Designing a minibinder against LolA

The target is LolA, the outer membrane lipoprotein carrier protein, from Candidatus Cryptobacteroides sp. Its site is a broad, largely hydrophobic surface of strands flanked by helices and loops, with acidic residues along one edge. Nothing here has been assayed: the structures and all effects on binding are computed predictions.

Target sequence: MRIFKRTIAALALASLAAFRLSAAGPDLEAFFSKVSSSLVTFGYSFVCRTADSKMTGEGEVMLQGDCFRAGGNGLDILCDGRTLWTVDTVSEEAVIETLDTSSGSLTANPALLIAKAGESFSLLSSSVTSFSGQPAEKAVLTPKTAPKSSSDISGLSLYFKKGTLVLLGAEMGMKDGTVTTFTLKDFKYSPKLENKESFRLDEKTLDSSYVVTDLR

Starting binder, 69 residues: MSPGFSILRFLYRIAYLFGRGAWIRFIRRKAAANDPDDEDEERELRELRERLEALARMIRALREATEER

Structure prediction before any mutation:
């Protein structure tokens, strides 16, 4: 009985200590506010590992409000908040679409997902670690409320350059053991551009060899 | 929604759009080819399809965790 009582007390004290340590960490609300008020630019790469496969990708991104532009693999993808241009410079083709306003669509404007307020997750814990060879603050996230279903997500983490709001990476684990790690490069905040022209394709500038498919 | 969680959703959607663009490029190249039985092209198509399916699964998991309907 005395051993159990001491063990329970030690676990309780350890839990209290962990709770106090986890109260500090990066200011996620400041991060959201700064992303929403800035032109954000970065390069990214990712690795997604499943039990029997590995998937990778990379690209360059500009993000501003409901607008984005992304480039890589001979593709130039532009969104001005409503219209999506997918330009393939290898095959000399362009596809023009109106983005779906439904949040359930895979082609819904992903920039709008950042603009939504109302946190569904909270900071569970934070720690100092290394990421991409740099000192980093790791923020582990947990849902604030029960999700629609027993979530297939086993963990979510963000990595910030220590003492800053500069994002170095993000990680998601699934209950089936799948892990995806995004590594960001040159994450930078700049003043917003005054107009949306950087996020639009000027179709008149396309070489006449391009095949344009207009799905609007 | 947490800003970091929103950025993950954004990153996955961008990765998905690149995958879709690559898939469209490949399908059009294959439709123009005169050799429908090319094993290298068939394997590449299958790999792209599996990539898109995996990314869509991650996007769905993130959406369901955020209570978006």
């Amino acid at each position: 009985m005395r051993i159990f009582k001491r063990t329970i007390a030690a676990l309780a004290l350890a839990s209290l200590a962990a709770f106090r340590l986890s109260a500090a960490g990066p200011d996620l609300e400041a991060f959201f506010s700064k992303v929403s008020s800035s032109l954000v630019t970065f390069g990214y790469s990712f690795v997604c590992r499943t039990a029997d496969s590995k998937m990778t990708g990379e690209g360059e991104v500009m993000l501003q409000g409901d607008c984005f532009r992304a480039g890589g693999n001979g593709l130039d993808i532009l969104c001005d908040g409503r219209t999506l241009w997918t330009v393939d410079t290898v095959s000399e083709e362009a596809v023009i679409e109106t983005l779906d306003t439904s949040s359930g669509s895979l082609t819904a404007n992903p920039a709008l997902l950042i603009a939504k307020a109302g946190e569904s997750f909270s900071l569970l814990s934070s720690s100092v670690t290394s990421f991409s060879g740099q000192p980093a603050e790791k923020a582990v996230l947990t849902p604030k409320t029960a999700p629609k279903s027993s979530s297939d997500i086993s963990g979510l983490s963000l990595y910030f350059k220590k003492g800053t709001l500069v994002l170095l990476g993000a990680e998601m684990g699934m209950k089936d053991g799948t892990v995806t790690t995004f590594t960001l490069k040159d994450f930078k905040y700049s003043p917003k551009l005054e107009n949306k022209e950087s996020f639009r394709l000027d179709e008149k500038t396309l070489d006449s060899s391009y095949v344009v498919t207009d799905l609007r | 929604m947490s800003p970091g969680f929103s950025i993950l959703r954004f990153l996955y959607r961008i990765a998905y759009l690149f995958g879709r663009g690559a898939w469209i490029r490949f399908i059009r190249r294959k439709a123009a080819a005169n050799d429908p039985d090319d094993e290298d092209e068939e394997r590449e198509l299958r790999e792209l399809r599996e990539r898109l399916e995996a990314l869509a699964r991650m996007i769905r998991a993130l959406r369901e965790a955020t209570e978006e309907r």

The binder has two helices. The first lays Leu8, Phe10, Leu11, Tyr12, Ile14, Leu17 and Phe18 against the site, and the second adds Met58, Ile59 and Leu62. Each mutant is compared with the parent sequence, the best design up to that point.

If Ser2Gly goes ahead, the parent sequence is predicted to be matched as a binder. Ser2, in the binder's N-terminal loop, packs against target Phe121. Glycine gives this up and forms a backbone hydrogen bond with target Gly118, while binder Arg28 gains one to target Thr213. The small serine side chain appears dispensable, and the parent is kept.

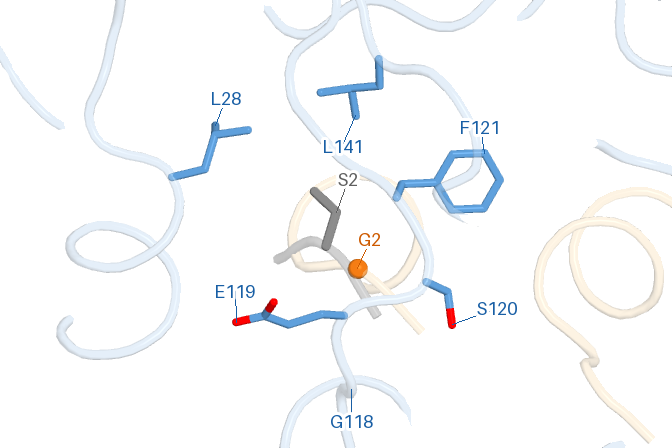
Ser2Gly near target Gly118 and Phe121, with the old side chain gray, the new one orange and target residues blue. Dashes in these pictures mark polar contacts in a single prediction; the description keeps to bonds found in a majority of the models.

The binder bearing Arg63Thr is predicted to perform like the parent. Arg63, in the second helix, rests on target Gly104 and hydrogen bonds to its backbone, whereas the shorter threonine only grazes target Ser103 and Gly104. A few contacts shift elsewhere. The bond to this loop seems to contribute little, and the mutation is not kept.

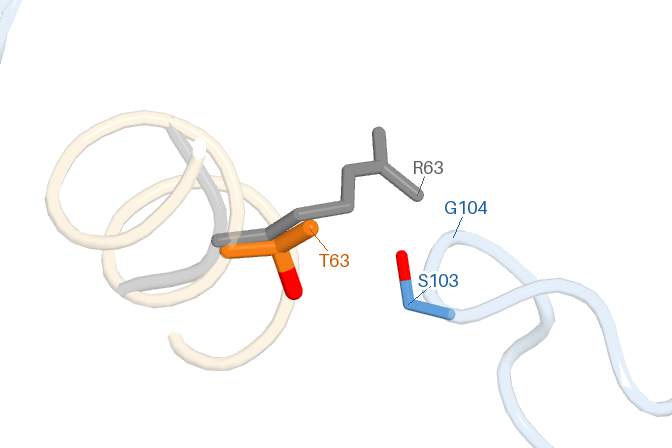
Arg63Thr beside target Ser103 and Gly104.

Ile24Arg, in the binder's first helix, favors predicted binding. Isoleucine makes no lasting contact with the target. Arginine packs against target Val95 and forms a salt bridge with Glu97, which already pairs with binder Arg20. It probably suits this edge because its long hydrocarbon stem can cover the valine while its charged tip reaches the acid. This mutant becomes the parent sequence.

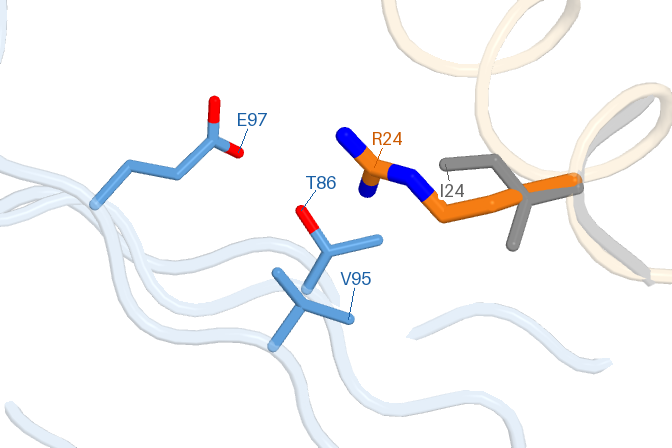
Ile24Arg with target Thr86, Val95 and Glu97.

If Met1Asn and Phe10Trp go ahead together, the parent is expected to remain by far the better binder. Neither residue at position 1 holds a contact in this comparison. Phe10, in the first helix, sits among target Val61, Leu63, Phe68, Pro110 and Ala111, and tryptophan keeps all but Ala111. Its larger ring may fit this hydrophobic pocket poorly, but the contacts change little and the two mutations cannot be separated here. Both are dropped.

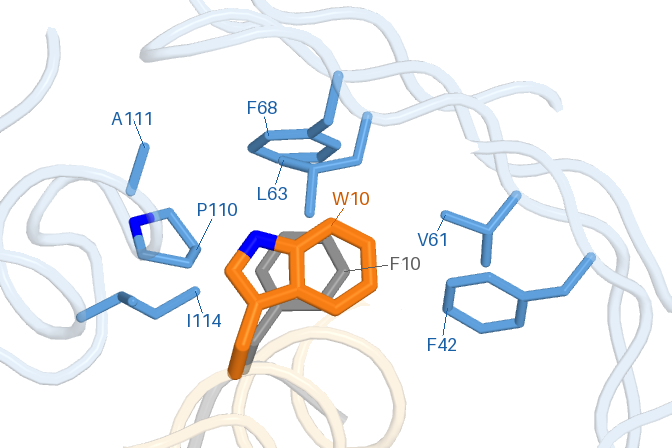
Phe10Trp among target Val61, Leu63, Phe68, Pro110 and Ala111.

The binder bearing Met58Gln and Arg69Asn is predicted to underperform the parent by a wide margin. Met58, in the second helix, packs against target Met172, Met174 and Thr178, and glutamine trades that packing for a hydrogen bond to target Thr180. The terminal position 69 has no stable partner before or after. The binder shifts on the site, and its Arg13 and Arg51 lose hydrogen bonds to the backbone of target Ala108 and Thr56. The loss may reflect this displacement as much as either side chain. The parent stands.

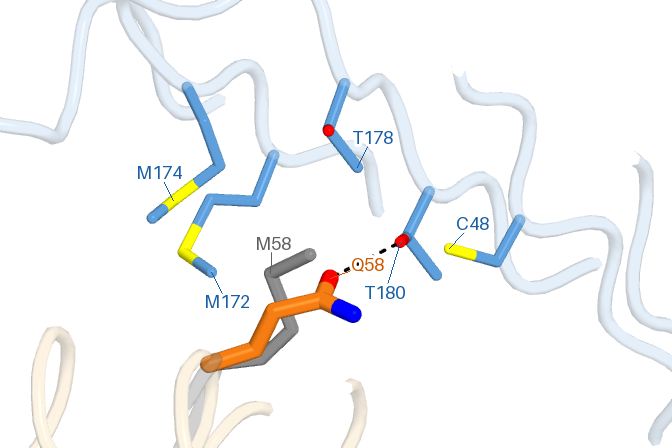
Met58Gln with target Met172, Met174, Thr178 and Thr180.

Arg13Met with Arg63Pro has a neutral influence on predicted binding. Arg13, in the first helix, hydrogen bonds to the backbone of target Ser105, Leu106 and Ala108. Methionine cannot make these bonds but preserves the packing on target Leu106 and Pro110. Proline, late in the second helix, swaps target Gly104 for Phe121, Pro147 and Ser150, while binder Thr66 loses its contact with Phe121. Packing may be what counts at position 13, or the proline's contacts may offset a loss. Neither mutation is kept.

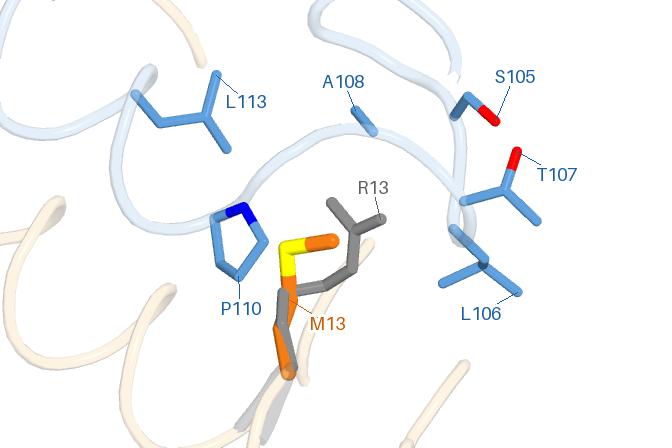
Arg13Met beside target Ser105, Leu106, Ala108 and Pro110.

If Tyr12Met and Ala61Trp go ahead, the parent is predicted to be much the stronger binder. In the first helix, methionine retains the packing of Tyr12 on target Met172, Thr180 and Phe182 but loses its hydrogen bond to Thr180. In the second, Ala61 touches target Ile153 and Met174, while tryptophan reaches Phe121, Pro143, Pro147, Ile153, Leu156 and Met172. The binder moves, its Leu8 leaves target Ala170 and Phe182, and its Arg51 loses the bond to target Thr56. The bulky ring may pry the binder from its seat, though the missing hydroxyl could also matter. Both are dropped.

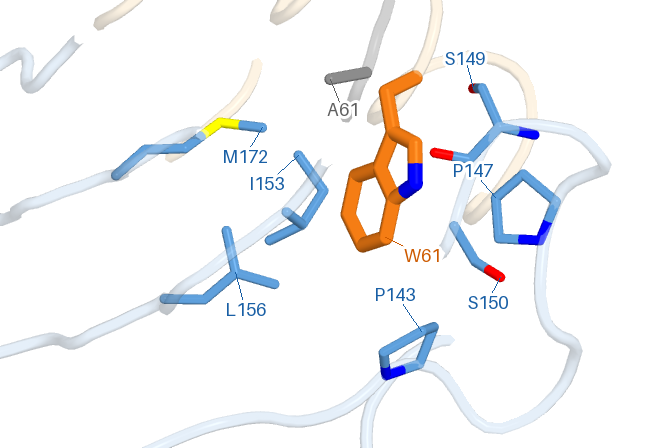
Ala61Trp among target Pro143, Pro147, Ile153, Leu156 and Met172.

The binder bearing Phe10Met and Leu62Ile falls far short of the parent in the prediction. Methionine still touches target Leu63, Phe68 and Pro110 but no longer Val61 or Ala111. In the second helix, Leu62 spans target Ile153 and Met172, and isoleucine keeps only Met172. Binder Arg13 and Arg51 also lose bonds to the target backbone. Both replacements are hydrophobic, which suggests that shape matters at one or both positions. The parent is unchanged.

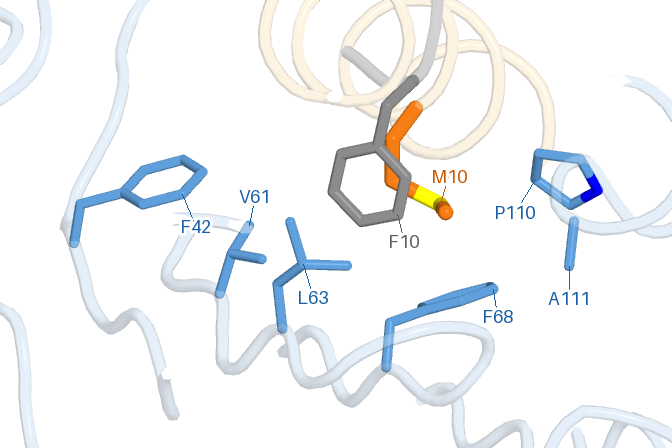
Phe10Met among target Val61, Leu63, Phe68, Pro110 and Ala111.

Glu68Ala, in the binder's C-terminal loop, has a neutral influence on modelled binding. Glutamate packs against and hydrogen bonds to target Thr145, while alanine just brushes target Lys148. A polar contact on a mobile tail is probably worth little, since water competes for it. The mutation is not kept.

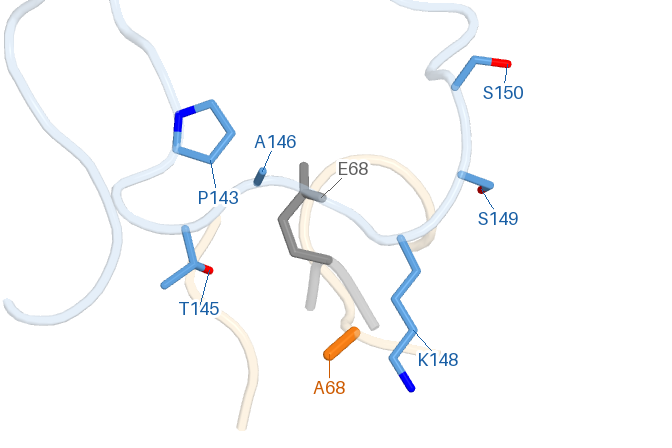
Glu68Ala near target Thr145 and Lys148.

If Arg69Asn goes ahead alone, the mutant is expected to match the parent, which stays in place. The terminal arginine has no consistent contact, and asparagine scarcely meets target Lys148. Binder Leu8 exchanges target Ala170 for Met172. This mutation by itself therefore does not account for the large predicted loss when it accompanies Met58Gln.

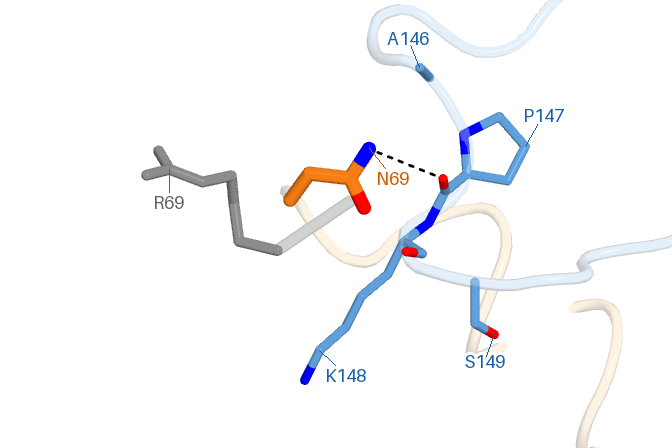
Arg69Asn near target Pro147 and Lys148.

The binder bearing Met1Phe and Arg25Phe is predicted to underperform the parent badly. Phe1 lightly touches target Glu29, Glu119 and Phe121, where methionine has no firm hold. Arg25, in the first helix, forms a salt bridge with target Asp88, hydrogen bonds to the backbone of Asn73 and packs on Val90. Phenylalanine loses these and lies against target Leu75, Thr86, Asp88, Glu93 and Val95. Covering acids with an uncharged ring is a plausible cost, although Met1Phe may share the blame. Both are dropped.

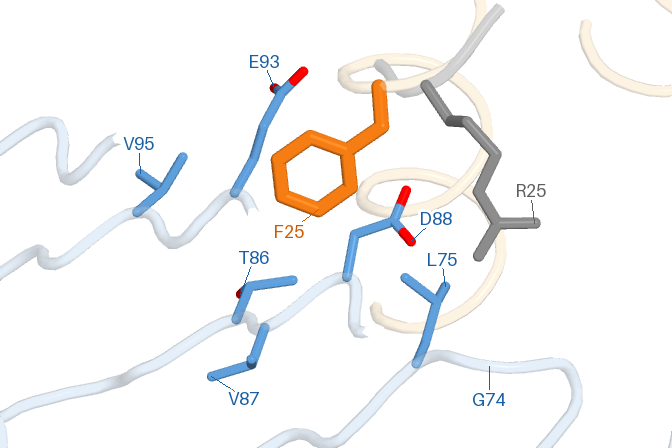
Arg25Phe with target Leu75, Asp88, Glu93 and Val95.

Phe5Ala together with Met58Gln favors predicted binding. Phe5, early in the first helix, packs on target Phe121 and Leu156, and alanine keeps only Phe121. Gln58 again hydrogen bonds to target Thr180, but now also preserves the packing on Met172 and Met174. Binder Leu8 gains target Met172, and binder Ala54 replaces Leu55 against target Met55. Removing the ring may let the helices settle so that glutamine can both pack and bond. Neither mutation is tested alone, so the gain belongs to the pair, and both enter the parent sequence.

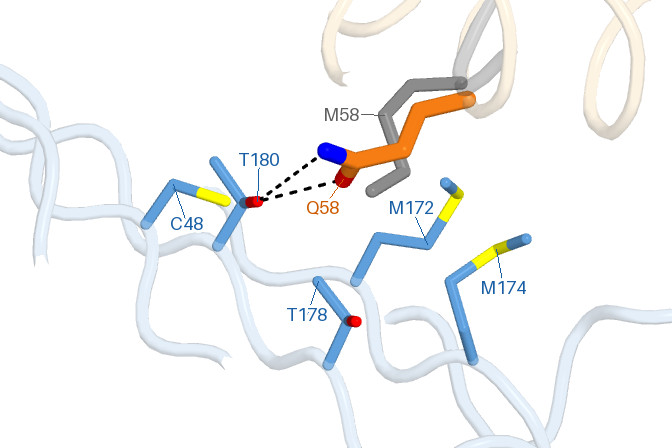
Met58Gln with target Cys48, Met172, Met174 and Thr180.

If Met1Asn and Arg25Asn go ahead, the parent is predicted to remain the far better binder. In this parent Met1 packs against target Phe32 and Gly118, whereas Asn1 touches Glu119. Asn25 hydrogen bonds to target Asp88 but lacks the salt bridge and no longer reaches Asn73 or Val90. Binder Arg24 also loses target Val95. A short, neutral amide appears a poor substitute for arginine here, though position 1 may contribute too. Neither is kept.

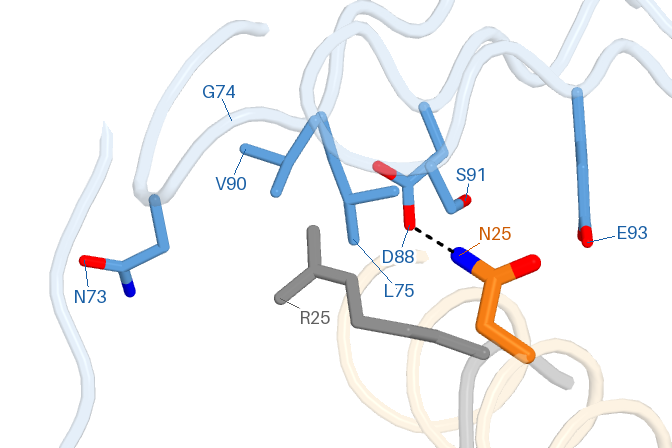
Arg25Asn with target Asn73, Asp88 and Val90.

The binder bearing Met1Asn alone underperforms the parent in the prediction. Asparagine exchanges the packing on target Phe32 and Gly118 for a hydrogen bond to Lys144, and binder Arg51 loses its bond to target Thr56. The methionine's hydrophobic contact seems useful in this parent, and it stays. The loss is smaller than with Arg25Asn added, which suggests that replacing Arg25 carries its own cost.

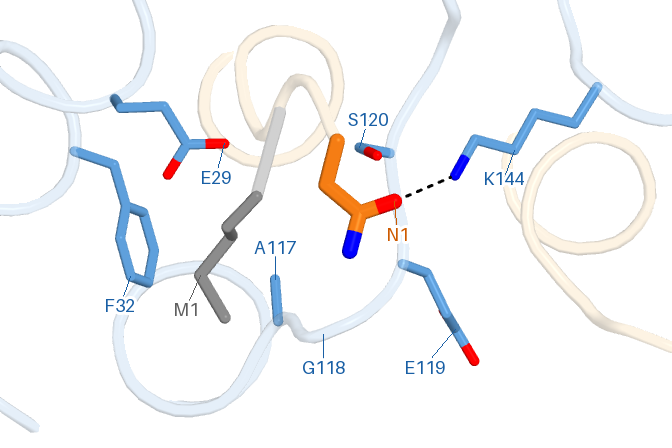
Met1Asn near target Phe32, Gly118 and Lys144.

Ser6Gly with Phe10Trp strongly disfavors predicted binding. In the parent, Ser6 hydrogen bonds to the backbone of target Leu113 and packs on Ile114, next to the Phe10 pocket. The mutant cannot be placed reliably on the target, so its contacts are unknown. Glycine may loosen the first helix and tryptophan may crowd the pocket, but neither is isolated. Both are dropped.

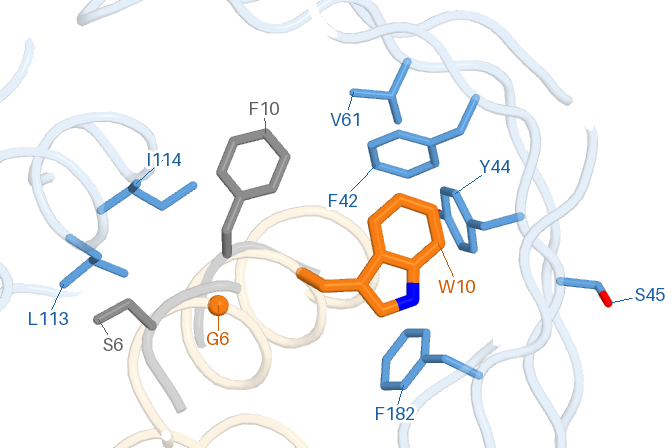
Phe10Trp and Ser6Gly, laid onto the earlier design's pose, near target Val61, Leu113 and Ile114.

The best design overall carries Phe5Ala, Ile24Arg and Met58Gln. It is predicted to bind far better than the starting design, with a confidently modelled interface.

Final sequence: MSPGASILRFLYRIAYLFGRGAWRRFIRRKAAANDPDDEDEERELRELRERLEALARQIRALREATEER

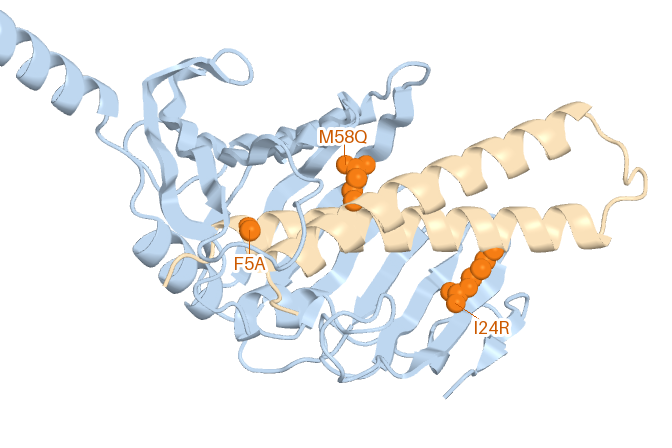
The final complex, with the target pale blue, the binder pale orange and side chains that differ from the start as orange spheres.

The predictions favor a closely fitting hydrophobic face on the first helix. Binder Phe10 fills the pocket around target Val61, Leu63 and Phe68, and Tyr12 pairs packing with a bond to target Thr180. Leu8, Leu11, Ile14, Leu17 and Phe18 complete this face but are untested. At the acidic edge the predictions favor long, positive side chains, with binder Arg24 meeting target Glu97 and Arg25 meeting Asp88. They also favor Ala5 combined with Gln58, and methionine over asparagine at position 1.

Binder positions 2, 63, 68 and 69 tolerate the changes tried, as does 13 in combination. Changes to avoid, on evidence from paired mutations, are resizing Phe10, removing the charge at 25, or altering Ser6, Tyr12, Ala61 or Leu62. Added bulk and extra contacts do not by themselves improve predicted binding to this target.